# Reading an antibody interface on an archaeal Brix domain protein

The target is a Brix domain-containing protein from the archaeon Candidatus Hydrothermarchaeota; proteins of this family are best known for their roles in ribosome assembly. The binder is an antibody Fv, one heavy-chain and one light-chain variable domain. Every structure and outcome here is computed, not measured: the binding effects may be plausible, but they are only predictions.

Target sequence: MIVTTSRKPSQRTRSFCKRFARYIGAEYITRGKLSMKEILDMNSRIIYVTEFKGNPGRITIFDKGKEVLKINIKGVSLEYDKRKGYNRNRR

Starting binder: VH: QVQLQQSGPELVKPGASVKISCKASGYTFTDYYMSWVKQRPGEGPEWIGRINIGKDKPSSTGKFKDKATLTADKSSNTAYIHLSSLTSEDSAVYFCARFGLYFSFQYWGQGTTLTVSS VL: DIQMTQSPASLSASVGEAVTITCRLSENNDDLRAWYQQKQGKSPQLLVYRTSDLAEGVPSRFSGSGSGTQFSLKINSLQPEDFGTYYCQHGKSSSITFGGGTKLEIK

Residues are numbered sequentially along each chain, not by an antibody numbering scheme.

The site centers on the target's helical stretch around Glu38, Leu40, Asp41 and Met42, and runs into the loop at Asn43 and Ser44. Around it lie a greasy patch (Ile2, Ile29, Leu34), a basic edge at Lys64, and Arg45. It therefore offers oily surface, acidic spots and basic spots close together. Each candidate below changes one or two binder residues and is compared with the reference, the best design so far. At the outset, that is the starting binder.

## The helix and its greasy neighbor

What happens when two aromatic residues facing the helix become polar amides? The candidate combines heavy-chain Tyr33 to Asn with heavy-chain Phe103 to Gln. In the reference, Tyr33 hydrogen-bonds to the backbone of target Leu40 and packs against Asp41, Met42, Asn43 and Ser44, while Phe103 packs against Glu38 and Met42.

The pair is predicted to be strongly harmful, and the reference stays. The model no longer places the binder with confidence, so the new contacts can't be read. Losing two aromatic rings beside Met42 may weaken the packing there, but the pair doesn't show which mutation matters more.

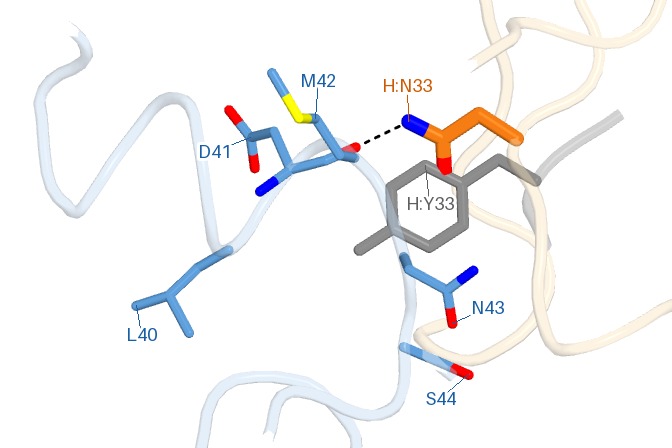
Heavy-chain Tyr33 to Asn, with the old side chain in gray, the new one in orange and target residues Leu40, Asp41, Met42, Asn43 and Ser44 in blue. Dashes in these pictures mark polar contacts in a single prediction; the text goes by what most predictions agree on, which may be fewer bonds.

Can the greasy patch accept a polar residue while a charge nearby is removed? Here heavy-chain Leu101 to Asn joins light-chain Lys92 to Leu. Leu101 packs against target Ile2, Glu27, Ile29 and Met42; Lys92 packs against Glu38 and forms a salt bridge with it.

This candidate is predicted to bind far worse, so the reference is unchanged. Again there is no trustworthy placement to inspect. Both swaps plausibly mismatch their surroundings, since asparagine is polar where the target is oily and leucine can't pair with the charge of Glu38. Their separate shares remain unknown.

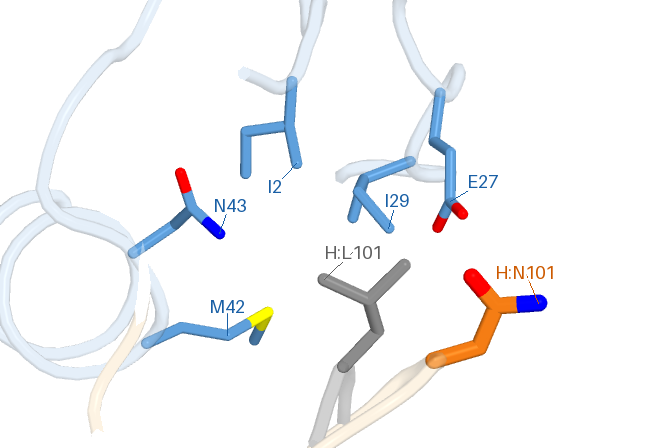
Heavy-chain Leu101 to Asn, laid onto the earlier design's pose, near target Ile2, Glu27, Ile29, Met42 and Asn43.

What if position 33 takes a compact, nonpolar residue instead? The candidate pairs heavy-chain Tyr33 to Pro with heavy-chain Gln106 to Arg. Tyr33 has the broad contacts described above, whereas Gln106 has no steady contact with the target.

The predicted effect is strongly positive, and both mutations carry forward into a new reference. Pro33 keeps only the packing on Met42, and Arg106 still makes no steady contact. Elsewhere, Lys55 of the heavy chain gives up its hydrogen bond to the backbone of Lys64 but packs on Gly65, Asp31 loses a backbone hydrogen bond to Ser44, and Leu101 no longer packs on Met42. With contacts lost overall, the interface doesn't explain the gain, nor can it be assigned to either mutation.

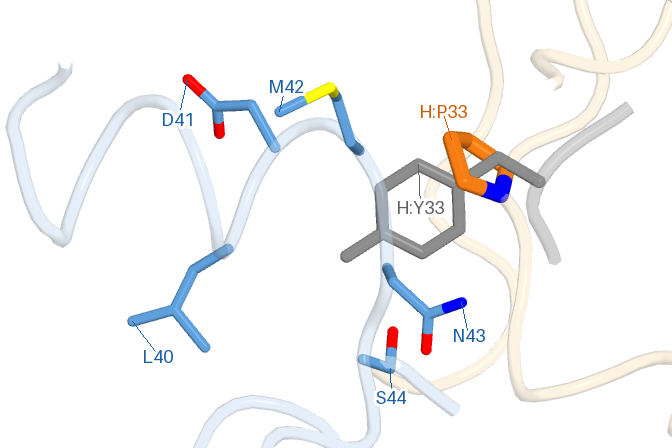
Heavy-chain Tyr33 to Pro beside target Leu40, Asp41, Met42, Asn43 and Ser44.

## The start of CDR-H3

Does heavy-chain position 99 need its aromatic ring? Phe99 packs on target Met42, and this candidate makes a single mutation, Phe99 to Asp.

It is predicted to be helpful, a plain gain, and Asp99 joins the reference. The new side chain only grazes Met42. Meanwhile, light-chain Leu32 now packs on Leu34 and light-chain Arg50 on Thr30, while heavy-chain Arg50 loses its salt bridge with Asp41 and Lys55 its packing on Gly65. The added light-chain contacts may contribute to the improvement.

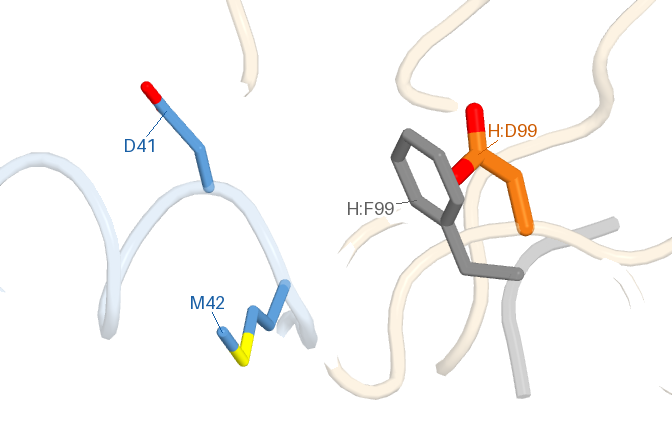
Heavy-chain Phe99 to Asp near target Asp41 and Met42.

## The lysine edge and the Leu34 corner

Would an acidic residue facing Lys64, together with a larger ring at Leu34, suit the target? The candidate carries heavy-chain Lys55 to Asp and light-chain Leu32 to Trp. In the reference, Lys55 packs on Lys64 despite their like charges, and Leu32 packs on Leu34.

The predicted effect is negative, so neither mutation is kept. Both new residues still pack on the same partners, and heavy-chain Leu101 gains Ile2. However, heavy-chain Phe103 loses its packing on Glu38 and light-chain Arg50 its packing on Thr30. Those losses may outweigh the better charge match at Lys64, though the two mutations can't be separated.

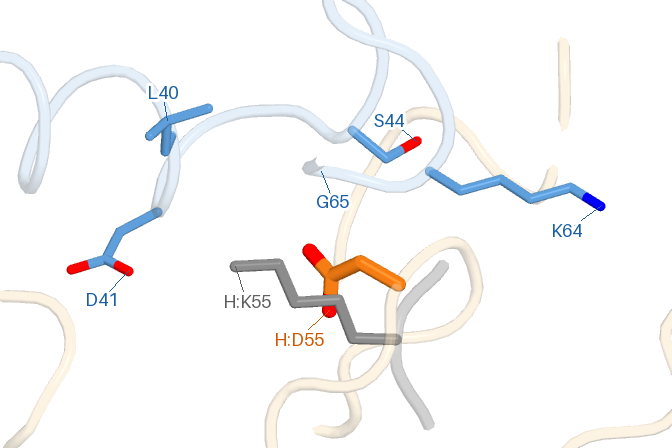
Heavy-chain Lys55 to Asp near target Leu40, Asp41, Ser44, Lys64 and Gly65.

## The CDR-H3 glycine and tip

Is there room for a large side chain at heavy-chain position 100? Gly100 has only a slight contact with target Met42, and the single mutation here is Gly100 to Phe.

The candidate is predicted to bind far worse, and glycine stays in the reference. Phe100 also makes only slight contact with Met42, so its added bulk buys no visible packing. A ring of that size may simply be hard to accommodate, although the contacts alone don't prove it.

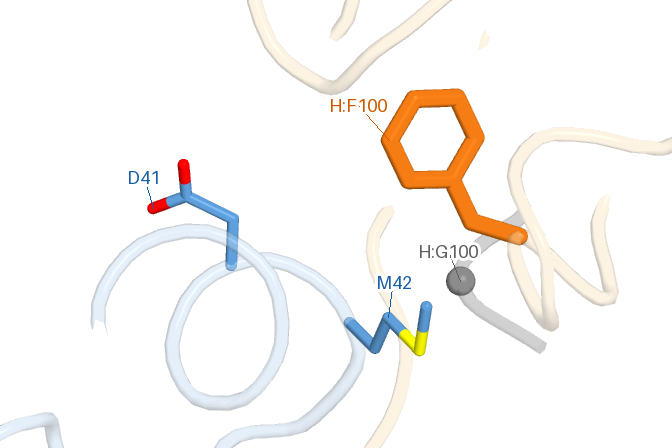
Heavy-chain Gly100 to Phe near target Asp41 and Met42.

How much does one hydroxyl group matter at the tip of the loop? Heavy-chain Tyr102 to Phe removes it, and light-chain Leu32 to Phe is made alongside. Tyr102 packs on target Ile29 and Leu34 and hydrogen-bonds to the backbone of Thr30; Leu32 packs on Leu34.

Together they are predicted to be harmful, and the reference holds. Phe102 keeps its greasy partners and adds Met42, but it has no hydroxyl with which to hydrogen-bond to Thr30. Phe32 still packs on Leu34, while light-chain Arg50 trades its packing on Thr30 for hydrogen bonds to that residue. The lost tyrosine hydrogen bond is a likely contributor, but the second mutation leaves that unproven.

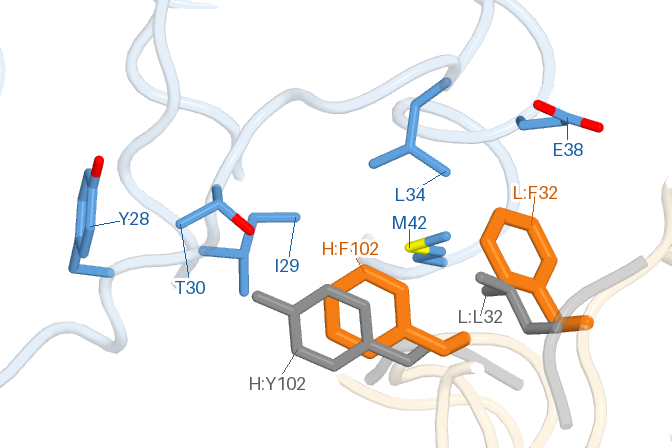
Heavy-chain Tyr102 to Phe and light-chain Leu32 to Phe near target Tyr28, Ile29, Thr30, Leu34, Glu38 and Met42.

## The Asn43 loop and its surroundings

Can two lightly touching positions take small polar side chains? Heavy-chain Tyr32 to Thr is combined with heavy-chain Gly100 to Asn. Tyr32 grazes target Met1, Glu27 and Asn43, and Gly100 grazes Met42.

Despite those modest starting contacts, the predicted effect is strongly negative, leaving the reference in place. Thr32 now grazes Met42 and Asn43, and Asn100 grazes Glu27. Heavy-chain Asp31 also loses its backbone hydrogen bond to Asn43, and Leu101 its packing on Glu27. Threonine's smaller surface may be part of the problem, but the pair doesn't isolate it.

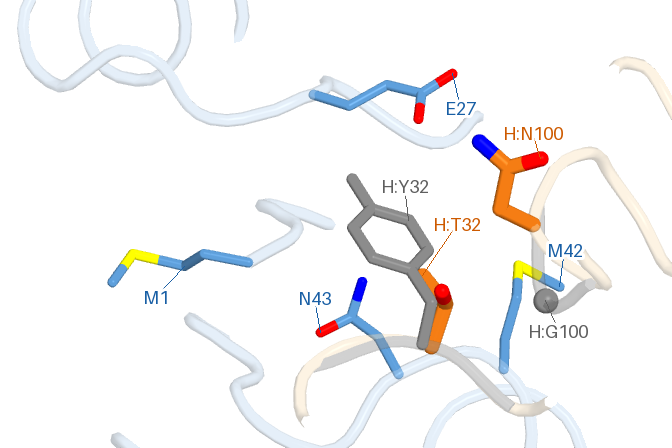
Heavy-chain Tyr32 to Thr and Gly100 to Asn near target Met1, Glu27, Met42 and Asn43.

Would a flexible, greasy residue at position 32 do the job, with a ring added in CDR-H2? This candidate has heavy-chain Tyr32 to Met and heavy-chain Gly54 to His. Tyr32 is as before, and Gly54 only brushes target Ser44 and Lys64.

The result is predicted to be strongly harmful, and the reference again remains. Yet several contacts appear: Met32 packs on Asn43, His54 packs on Ser44 and Lys64, Leu101 packs on Ile2, and light-chain Asp30 forms a salt bridge with Lys33. Heavy-chain Asp31 gains a side-chain hydrogen bond to Ser44 but loses one to the backbone of Met1, along with its own backbone's bond to Asn43. Thr30 loses its backbone hydrogen bond to Ser44. The lost loop contacts may matter more than the new packing.

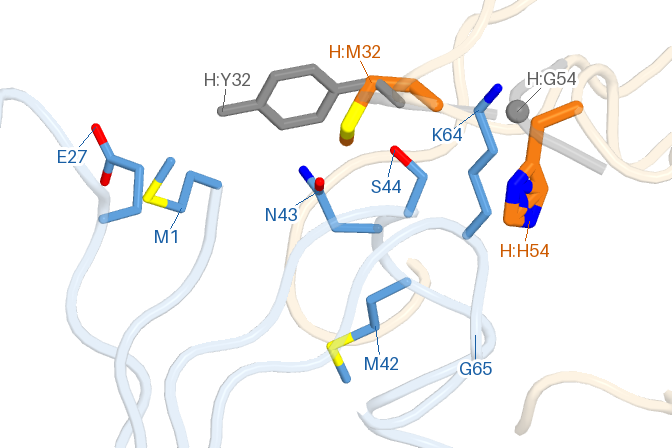
Heavy-chain Tyr32 to Met and Gly54 to His near target Met1, Glu27, Met42, Asn43, Ser44, Lys64 and Gly65.

What does a long polar side chain do at position 100 when nothing else changes? The mutation is heavy-chain Gly100 to Gln, replacing the glycine that grazes Met42.

It is predicted to bind worse, so glycine is retained. Gln100 grazes Glu27 instead, and light-chain Arg50 gains a hydrogen bond to Thr30. The contacts don't account for the loss; the extra size at this position is one possible cause.

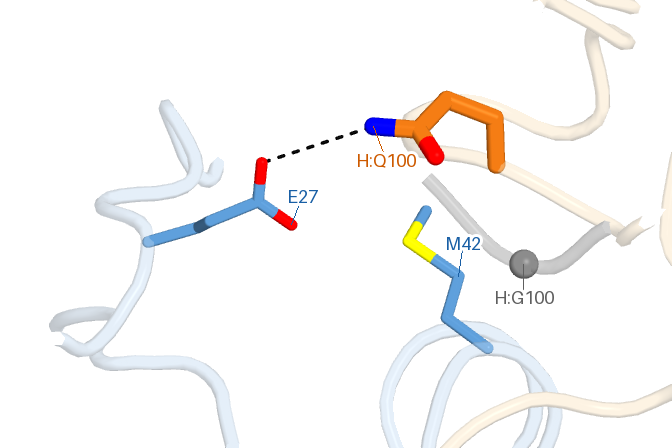
Heavy-chain Gly100 to Gln near target Glu27 and Met42.

Does heavy-chain position 31 need its negative charge? Asp31 to Asn is tested together with Asp99 to Phe, which restores the starting residue at position 99. Asp31 forms a salt bridge with target Arg45 and packs on it, hydrogen-bonds to the backbone of Met1, and uses its own backbone to bond with Asn43 and Ser44. Asp99 only grazes Met42.

The outcome is predicted to be far worse, and both aspartates stay. Asn31 keeps backbone hydrogen bonding to Ser44 but loses Met1, Asn43 and Arg45. Phe99 grazes Asp41 and Met42. Tyr32 gains packing on Asn43 and heavy-chain Arg50 regains its salt bridge with Asp41, while light-chain Arg50 stops packing on Thr30. Asparagine has no charge to pair with Arg45, a likely part of the loss, though Phe99 may share in it.

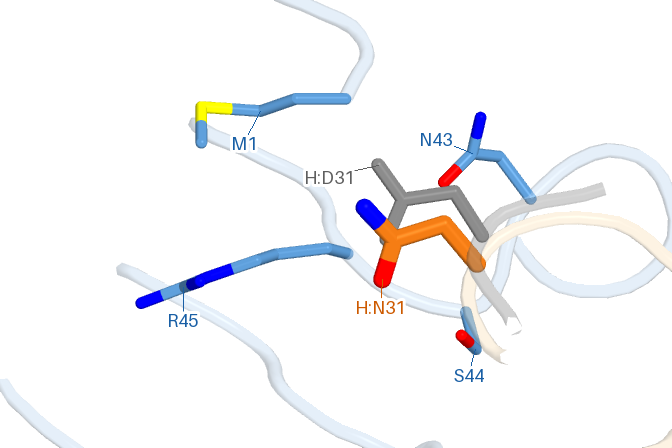
Heavy-chain Asp31 to Asn near target Met1, Asn43, Ser44 and Arg45.

Can a smaller aromatic ring stand in for tyrosine at position 32? Heavy-chain Tyr32 to His is made alone, replacing the residue that grazes Met1, Glu27 and Asn43.

The predicted effect is negative, and Tyr32 stays. His32 grazes only Asn43. Asp31 loses its hydrogen bond to the backbone of Met1 and its packing on Arg45, while Phe103 loses its packing on Asp41; Leu101 gains Ile2. Histidine's smaller, more polar ring may cover this area less well.

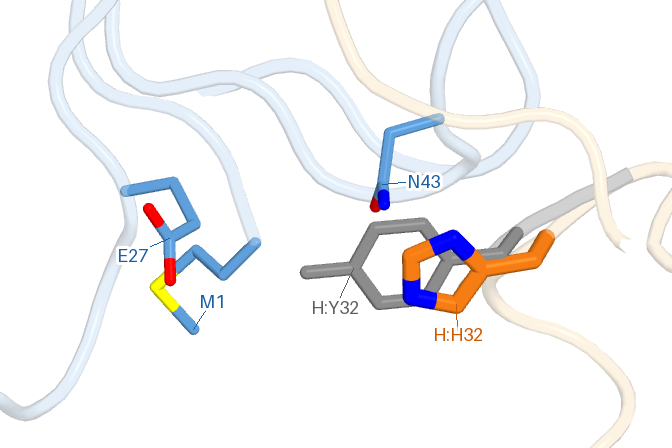
Heavy-chain Tyr32 to His near target Met1, Glu27 and Asn43.

## The lysine edge without a charge

Does the positive charge of heavy-chain Lys55 make a difference? Lys55 packs on target Lys64, and the candidate changes it to Gln with no other mutation.

This one is predicted to be harmless: it binds about as well as the reference, which is left as it was. Gln55 still packs on Lys64. Its neutral side chain avoids the like-charge pairing, but that brings no clear predicted benefit.

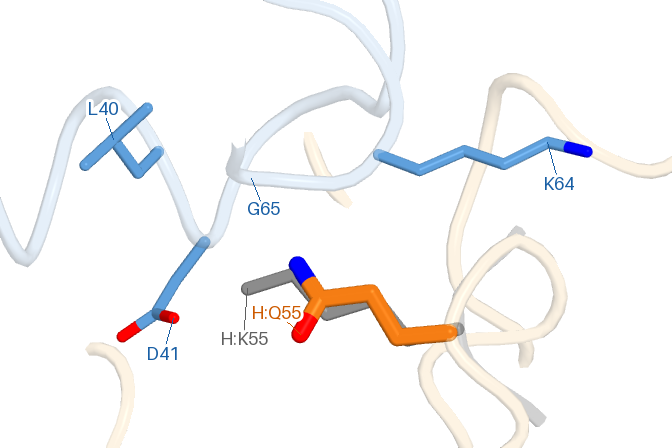
Heavy-chain Lys55 to Gln near target Leu40, Asp41, Lys64 and Gly65.

## Back to the helix, from both chains

Will a bulkier greasy residue serve at position 33, with a larger side chain at Asp41? Heavy-chain Pro33 to Ile is combined with light-chain Ser93 to His. Pro33 packs on Met42, while Ser93 packs on Asp41 and hydrogen-bonds to it.

The candidate is predicted to be strongly harmful, and the reference is kept. The binder's placement is too uncertain to reveal new contacts. Histidine is much larger than serine and may crowd the spot by Asp41, but isoleucine could equally be responsible.

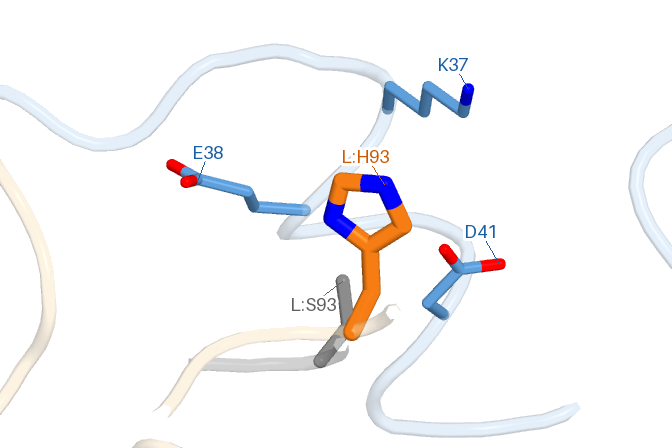
Light-chain Ser93 to His near target Lys37, Glu38 and Asp41.

Do the two aromatics at the tip of CDR-H3 have workable substitutes? Heavy-chain Tyr102 to Asp and Phe103 to Leu are made together. Tyr102 packs on Ile29 and Leu34 and hydrogen-bonds to the backbone of Thr30; Phe103 packs on Glu38, Asp41 and Met42.

Binding is predicted to be far worse, so both aromatics remain. No reliable pose emerges to show what replaces their contacts. A charged aspartate is a poor match for Ile29 and Leu34, which probably contributes, while the effect of leucine can't be told apart.

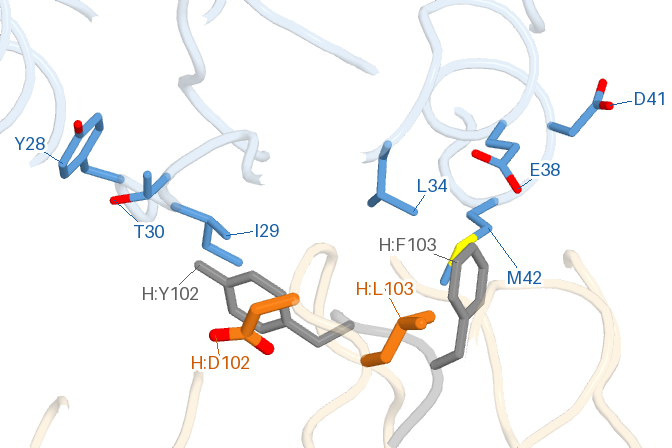
Heavy-chain Tyr102 to Asp and Phe103 to Leu near target Tyr28, Ile29, Thr30, Leu34, Glu38, Asp41 and Met42.

## The best design and what this target wants

The best design overall is the reference carrying heavy-chain Tyr33 to Pro, Gln106 to Arg and Phe99 to Asp. It is predicted to bind far better than the starting binder, with a confidently modelled interface.

Final binder: VH: QVQLQQSGPELVKPGASVKISCKASGYTFTDYPMSWVKQRPGEGPEWIGRINIGKDKPSSTGKFKDKATLTADKSSNTAYIHLSSLTSEDSAVYFCARDGLYFSFRYWGQGTTLTVSS VL: DIQMTQSPASLSASVGEAVTITCRLSENNDDLRAWYQQKQGKSPQLLVYRTSDLAEGVPSRFSGSGSGTQFSLKINSLQPEDFGTYYCQHGKSSSITFGGGTKLEIK

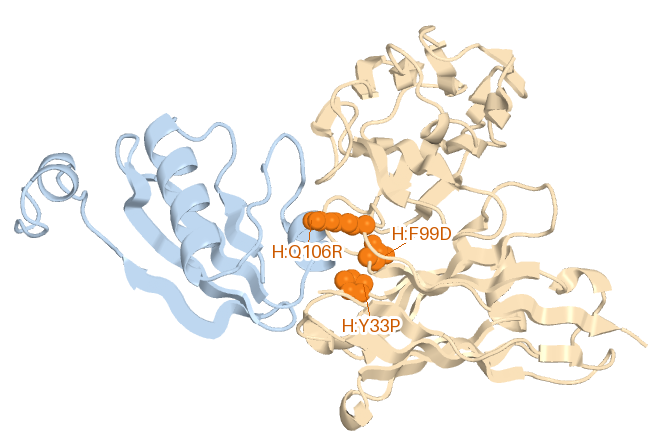
The whole final complex, with the target in pale blue, the binder in pale orange and the side chains that differ from the start as orange spheres.

The predictions favor a CDR-H3 tip that is greasy and aromatic: heavy-chain Leu101 against Glu27 and Ile29, Tyr102 against Ile29 and Leu34 with a hydrogen bond to Thr30, and Phe103 over Glu38, Asp41 and Met42. Polar or charged replacements there fare badly, though always alongside a second mutation. Position 100 favors glycine: glutamine and phenylalanine each hurt when tested alone, the larger ring more severely.

At position 99, aspartate is favored over phenylalanine. Position 33 does well with proline, but only in company with Arg106, so that lesson is tentative. An acidic residue at position 31 suits Arg45, and Tyr32 beside it looks worth keeping, since even histidine alone costs predicted binding.

On the light chain, Lys92 suits acidic Glu38, small Ser93 fits by Asp41, and Leu32 packs on Leu34; evidence for keeping each comes only from paired mutations. Heavy-chain position 55 is more forgiving, with lysine and glutamine predicted to be about equal. The things to avoid are bulk at position 100, polar groups against the greasy patch, and disruption of the Asp31 contacts. A longer contact list isn't a reliable guide, because the largest predicted gain came as contacts were lost.